# Side-chain swaps in an antibody against a cation transporter

Our target is a predicted Co/Zn/Cd cation transporter from Lactobacillales, possibly a single domain of it: MYVDPIISIGITLFFIQLSIKELKAAILELTFSTSKEELRETIMTIVEKELRAEEVVNFVLRTAKVGNQVIVELDVVILPATPLDTVGRQDTLRERLNRAISQQISGYFLWLNINFVGDIKWAL

We start from this antibody Fv, numbered sequentially along each chain: VH: QVQLVQSGAEVKKPGSSVKVSCKASGGTFSDDEISWVRQAPGQGLEYLGYIVPDYDAANYNEKFKGRVTITADKSTSTAYMELSSLRSEDTAVYYCARTDLTVPLYTSALDVWGQGTMVTVSS VL: DVVMTQSPLSLPVTLGQPASISCRSSQSLLDFNGNPRLNWFQQRPGQSPRRLIYKGSNRVSGVPDRFSGSGSGTDFTLKISRVEAEDVGVYYCMQNSFIPYTFGQGTKLEIK

The predicted pose of the binder on its target:
Amino acid sequence: MYVDPIISIGITLFFIQLSIKELKAAILELTFSTSKEELRETIMTIVEKELRAEEVVNFVLRTAKVGNQVIVELDVVILPATPLDTVGRQDTLRERLNRAISQQISGYFLWLNINFVGDIKWAL
Amino acid sequence: QVQLVQSGAEVKKPGSSVKVSCKASGGTFSDDEISWVRQAPGQGLEYLGYIVPDYDAANYNEKFKGRVTITADKSTSTAYMELSSLRSEDTAVYYCARTDLTVPLYTSALDVWGQGTMVTVSS
Amino acid sequence: DVVMTQSPLSLPVTLGQPASISCRSSQSLLDFNGNPRLNWFQQRPGQSPRRLIYKGSNRVSGVPDRFSGSGSGTDFTLKISRVEAEDVGVYYCMQNSFIPYTFGQGTKLEIK
């Protein structure tokens, strides 16, 4: 008879503690986040360095920070018959960029999308 | 702070090759891009290409592709430019210049230059 | 290749007077992230080139504030508000948006 109330009190205290942890995490994200401009500059630097090893005409980088997520959209403009014109080489570049960016933004969830296009009109 | 010191002047015969060195000091060589630019006497500047030593990846001006080879040795912080099948038109001062890849390229492109190496091609 | 056209090619200027150098590119130098990839270099007699301006208008640290850059897209201007004797040399614009990087023909600044 008394076991049910003790278990109920324990479960309630446990959920209160979980709710407090979630609230603290949310407050820290809102108060102490890296600025959007600093984040964009960091990602730009990484992307430019990684692309200098490849034959690339140009690129378009779009970044956003939403809570603890960093969204990176990268359109890479390439010439025909370059090494990046194959899916295998493209996937190698995706892995390099994902690793390099993730290392610099540890603590955030990275959402990375990379498109390879032959004409700039498809990057706009 | 970063300094680039190039090898000394060279006199070469047509048809031979030249290899110019560029030693970097005062920075992290593997985080740099090293470019090569030349200037014929009384003329403007002409870009040859670059290397990213961290990836051992070079990219060339198409005008010189097949005659120019750009390499780097990370252990000595030294980049090299070799130009083959020399002609009298290749007489120029050859510069190396660096770009800092730890910041956006629009901030740092060719921000440090070597002293230049005169290469004279004469028969 | 992107063609960079400077004007004038020779610029005699009286000490203390302003100077203006124009540079036009055959293609827009705005990258798709909104940054103009245009640089200005100074080459004093017998010296290596020295970067003055990057990103069209940003002065390199240590460059005197009498140097300023302006422009967008395809048309760029380097201005020297008050020319000094040490400013003698050849000025080049350079684009770093496309490989190969390309330079203007140079503008020789002289004191008359």

Every structure and binding effect here is computed, and none is measured.

## Heavy Tyr55Lys

Heavy Tyr55Lys is expected to leave binding about as it is. In CDR-H2, the tyrosine rests against target Lys49 and Ala53 and hydrogen-bonds to Glu50. Lysine keeps only the Ala53 contact and sits near the target's positive Arg96, while heavy Asp54 loses its salt bridge. The contacts don't explain why this is tolerated. The starting design remains the current lead.

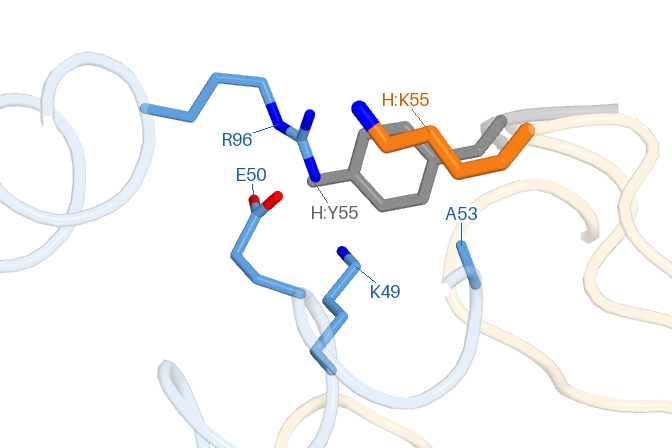
Heavy Tyr55Lys, with the old side chain gray, the new one orange, and target Lys49, Glu50, Ala53 and Arg96 blue. Here and below, any dashes link polar atoms that lie close in one sampled model; the discussion ignores those that don't recur across predictions.

## Heavy Asp54Arg

One position back, heavy Asp54Arg sharply weakens predicted binding. Aspartate forms a salt bridge with target Lys49, whereas the arginine variant yields no reliable structure of the complex. Two positive charges facing each other are the likely problem, and we keep aspartate.

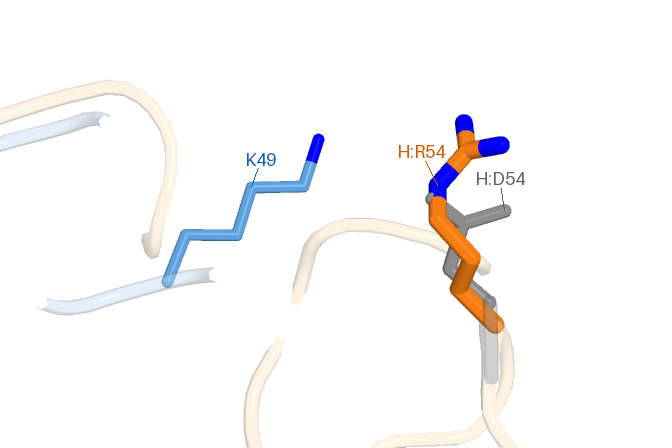
Heavy Asp54Arg beside target Lys49.

## Heavy Glu33Asp + light Phe98Gln

The heavy Glu33Asp + light Phe98Gln variant is predicted to engage the target more strongly than the current lead. In CDR-H1, the shorter acid preserves a salt bridge to target Arg52. In CDR-L3, phenylalanine only grazes target Asn58, and glutamine makes no lasting contact here. These contacts don't explain the gain, and we cannot credit either swap alone. Both carry forward.

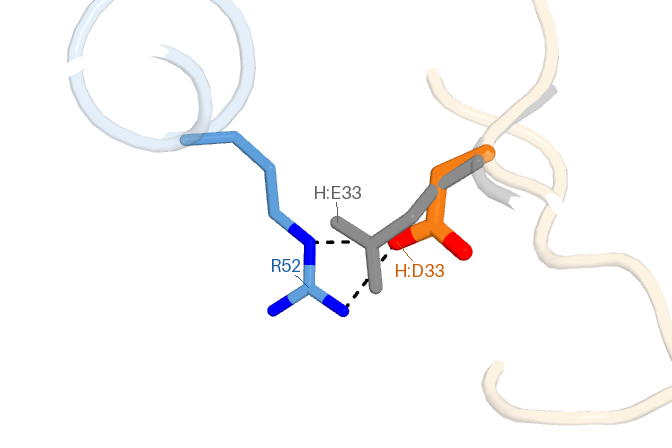
Heavy Glu33Asp beside target Arg52.

## Light Tyr101Trp

Light Tyr101Trp is expected to improve binding. This CDR-L3 position trades a hydrogen bond to target Arg52 for packing against it, while heavy Tyr47, in the framework, picks up a hydrogen bond to the same arginine. A broad aromatic ring plausibly suits arginine's flat, charged end. Tryptophan joins the current lead.

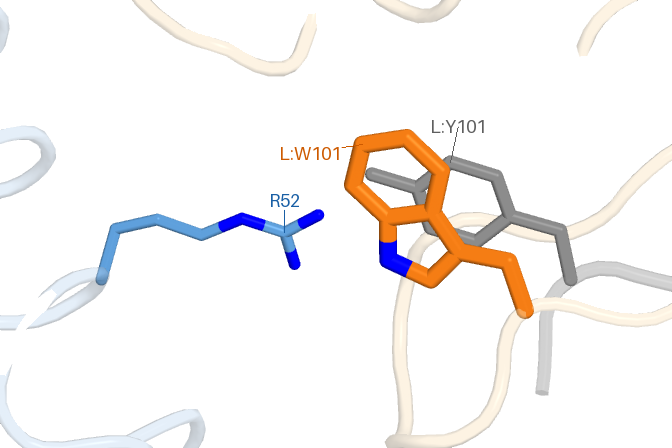
Light Tyr101Trp beside target Arg52.

## Heavy Tyr50Val + heavy Leu105Lys

Together, heavy Tyr50Val + heavy Leu105Lys greatly weaken modelled binding. Both original residues press against target Arg52. The tyrosine also hydrogen-bonds to its backbone, and the leucine lies against target Glu48. The variant cannot be placed on the target with confidence, so lost packing and charge repulsion are only suspects. We keep neither swap.

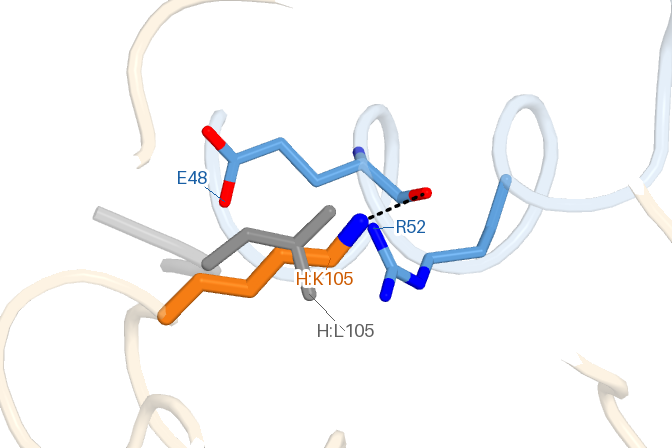
Heavy Leu105Lys with target Glu48 and Arg52.

## Heavy Thr99Ser

The heavy Thr99Ser variant is predicted to bind about as strongly as the current lead. Neither residue at this CDR-H3 position stays in touch with the target, so losing a methyl group probably matters little. Threonine stays.

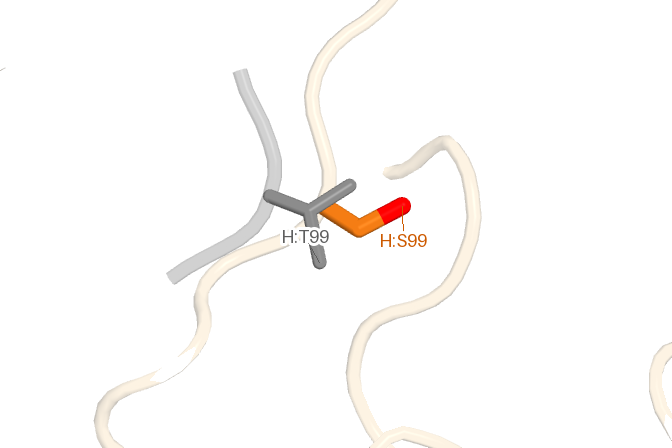
Heavy Thr99Ser, with no target residue close enough to draw.

## Heavy Leu101Ser + heavy Thr102Asp

Heavy Leu101Ser + heavy Thr102Asp is expected to weaken binding severely. In CDR-H3, serine still meets target Lys49, as leucine does. Threonine only brushes target Thr45, and aspartate brushes both Thr45 and Lys49. Meanwhile, heavy Asp54 loses its packing and salt bridge with Lys49. A disturbed grip on that lysine may be responsible, and we drop the pair.

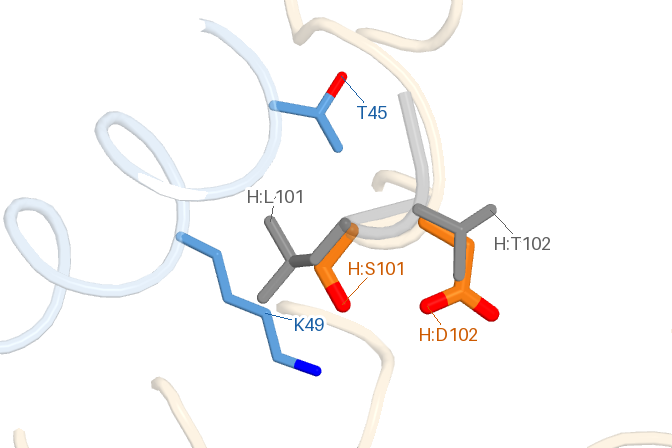
Heavy Leu101Ser + heavy Thr102Asp with target Thr45 and Lys49.

## Heavy Asp54Glu + heavy Leu101Trp

In combination, heavy Asp54Glu + heavy Leu101Trp make predicted binding much weaker. Aspartate and leucine both lie against target Lys49. Their larger replacements may crowd it, but we have no trustworthy structure to check. The current lead stands.

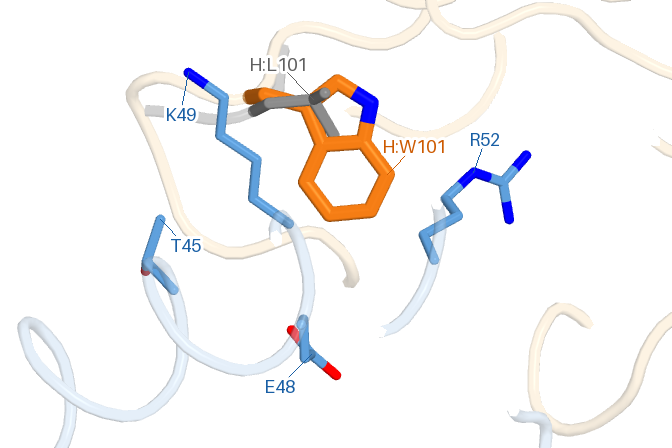
Heavy Leu101Trp with target Thr45, Glu48, Lys49 and Arg52.

## Heavy Pro53Val

The heavy Pro53Val variant is computed to hold the target more strongly than the current lead. Neither residue makes a stable target contact, and heavy Asp31 even loses its salt bridge to target Lys49, so the contacts offer no explanation. Perhaps removing proline lets CDR-H2 settle differently. Valine carries forward.

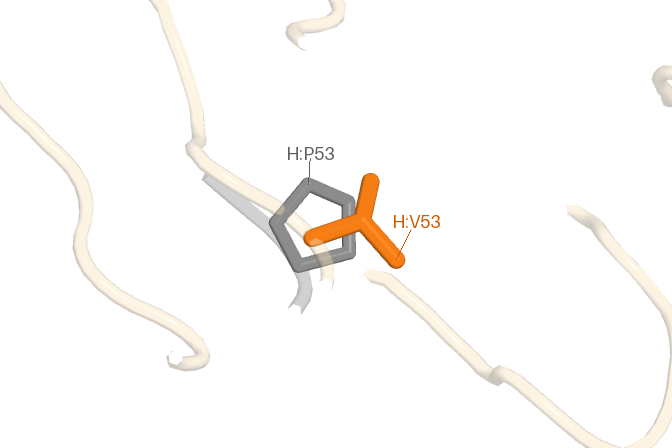
Heavy Pro53Val, with no target residue near enough to show.

## Heavy Leu105Arg

Heavy Leu105Arg is expected to weaken binding greatly. Like leucine, arginine packs against target Glu48 and Arg52 and hydrogen-bonds to Glu48 through its backbone. But it also brings a positive charge close to Arg52, which suggests repulsion despite the preserved contacts. We keep leucine.

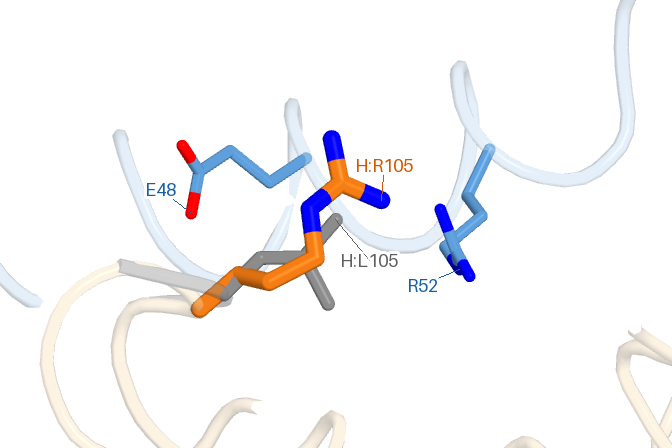
Heavy Leu105Arg with target Glu48 and Arg52.

## Light Asn33Ile

Over in CDR-L1, light Asn33Ile weakens predicted binding. In the current lead, asparagine rests on target Met44 and hydrogen-bonds to the backbone of Phe59 and Leu61, in a target strand. Isoleucine only skims Met44, and its nonpolar side chain cannot make those bonds, which probably accounts for the loss. Asparagine stays.

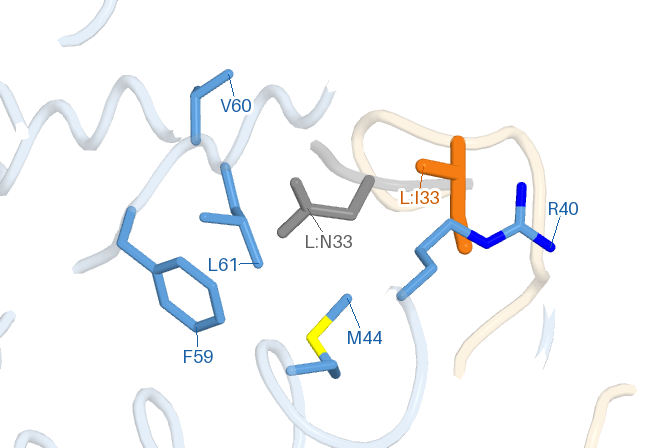
Light Asn33Ile with target Arg40, Met44, Phe59, Val60 and Leu61.

## Heavy Pro104Tyr

The heavy Pro104Tyr variant is predicted to engage the target far less strongly than the current lead. Both residues contact target Met44, but with tyrosine, heavy Asp54 and Tyr55 stop packing against target Lys49. Added bulk, or the loss of proline's rigidity in CDR-H3, may shift the wider fit. We keep proline.

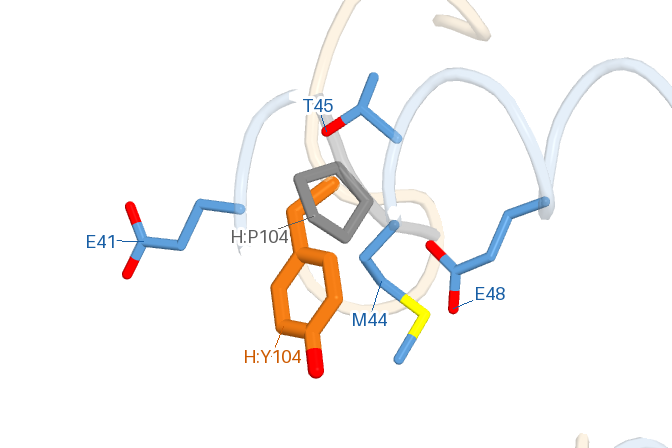
Heavy Pro104Tyr with target Glu41, Met44, Thr45 and Glu48.

## Light Trp101Glu

Light Trp101Glu is expected to leave binding roughly unchanged. Packing against target Arg52 gives way to a salt bridge with it. Apparently an aromatic face and a negative charge serve this arginine about equally well. The current lead keeps tryptophan.

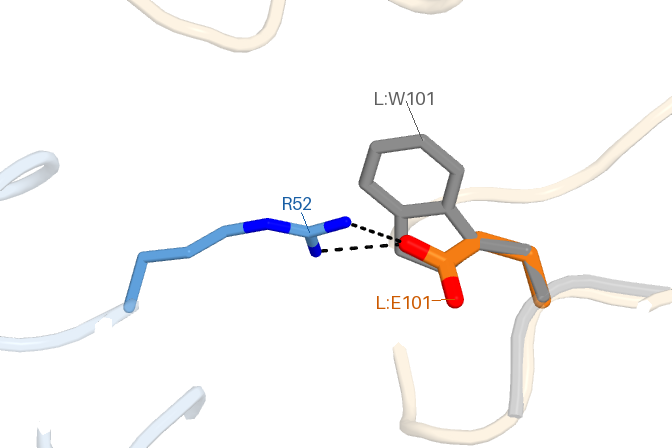
Light Trp101Glu beside target Arg52.

## Heavy Tyr55Leu + light Arg37Asn

Across the two chains, heavy Tyr55Leu + light Arg37Asn sharply reduce modelled binding. Leucine retains tyrosine's contact with target Ala53 but loses Lys49 and Glu50. In CDR-L1, asparagine gives up arginine's salt bridge to target Glu48. Since heavy position 55 tolerates lysine, we might suspect the lost bridge, but neither swap is tested alone. Both are dropped.

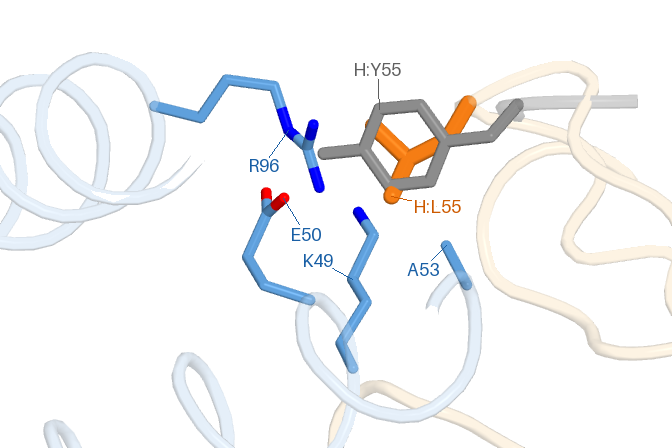
Heavy Tyr55Leu with target Lys49, Glu50, Ala53 and Arg96.

## Heavy Val52Tyr + heavy Asn59His

The heavy Val52Tyr + heavy Asn59His variant is computed to bind much less strongly than the current lead. In CDR-H2, histidine preserves asparagine's contacts with target Glu55. Tyrosine keeps valine's contacts with target Arg52 and Ala53 and also reaches Lys49. Yet heavy Tyr47 and Tyr50 lose their hydrogen bonds to Arg52. The larger ring may displace its neighbours, though we cannot separate the swaps. Neither carries forward.

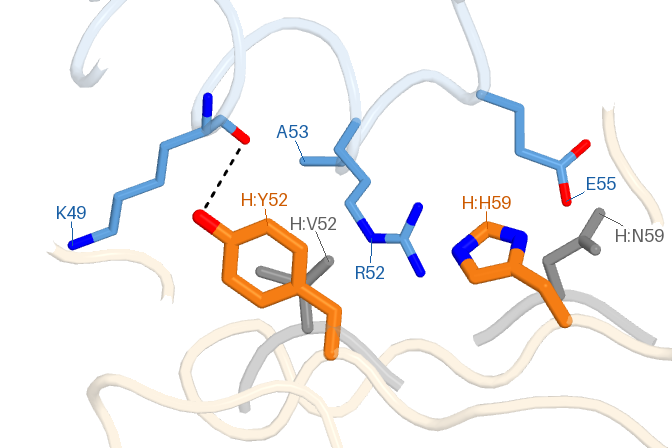
Heavy Val52Tyr + heavy Asn59His with target Lys49, Arg52, Ala53 and Glu55.

## Heavy Leu101Ser

Heavy Leu101Ser is expected to weaken binding severely, even without heavy Thr102Asp. Serine still touches target Lys49, while heavy Tyr106 loses contact with target Met44. Leucine probably covers lysine's hydrocarbon stem better than a small polar residue can, and it stays.

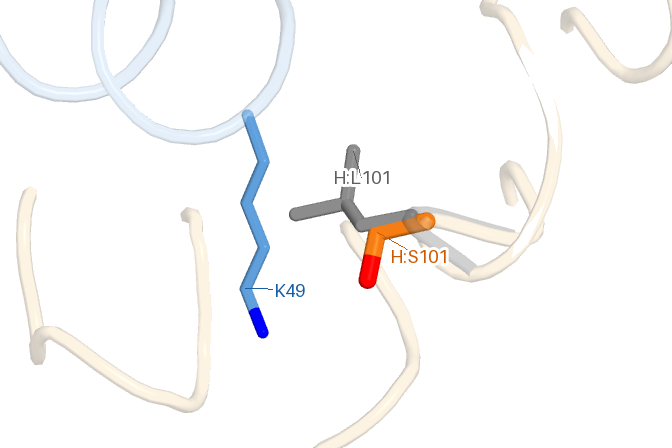
Heavy Leu101Ser beside target Lys49.

## Heavy Asn59Tyr

Back in CDR-H2, heavy Asn59Tyr leaves predicted binding about where it is. Tyrosine keeps the packing against target Glu55 but loses the hydrogen bond, suggesting that this bond is dispensable. We retain asparagine.

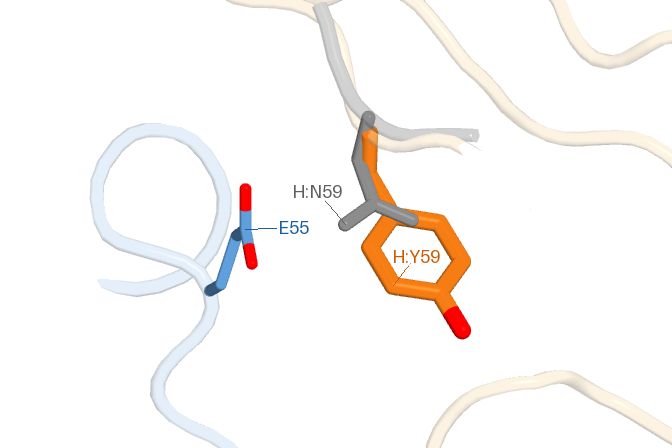
Heavy Asn59Tyr beside target Glu55.

## Heavy Glu33Asp + heavy Pro53Val + light Phe98Gln + light Tyr101Trp

These four swaps give our best design, with a confidently modelled interface and far better predicted binding than the start: VH: QVQLVQSGAEVKKPGSSVKVSCKASGGTFSDDDISWVRQAPGQGLEYLGYIVVDYDAANYNEKFKGRVTITADKSTSTAYMELSSLRSEDTAVYYCARTDLTVPLYTSALDVWGQGTMVTVSS VL: DVVMTQSPLSLPVTLGQPASISCRSSQSLLDFNGNPRLNWFQQRPGQSPRRLIYKGSNRVSGVPDRFSGSGSGTDFTLKISRVEAEDVGVYYCMQNSQIPWTFGQGTKLEIK

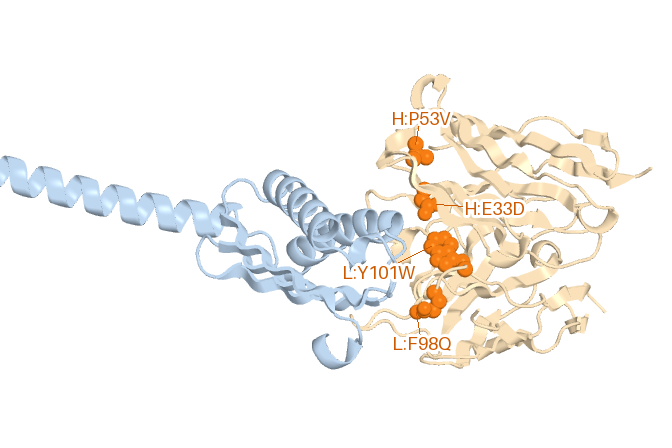
The final complex, with the target pale blue, the binder pale orange and side chains that differ from the start as orange spheres.

So what does this target want? The predictions favor a close fit around its helical residues Glu48, Lys49 and Arg52. For Arg52, that means an acid at heavy 33, tyrosines at heavy 47 and 50, leucine at heavy 105, and tryptophan or glutamate at light 101. For Lys49, it means aspartate at heavy 54 and leucine at heavy 101. Glu48 pairs with light Arg37. Alongside these, the predictions favor proline at heavy 104 against target Met44, and asparagine at light 33 to hydrogen-bond with the target's strand.

Heavy 55, 59 and 99 appear to allow some latitude. The predictions argue against positive charge at heavy 54 or 105, a small polar residue at heavy 101, a bulky ring at heavy 104, and a nonpolar side chain at light 33. Large rings at heavy 52 and 101 also look risky, although that evidence comes only from paired swaps.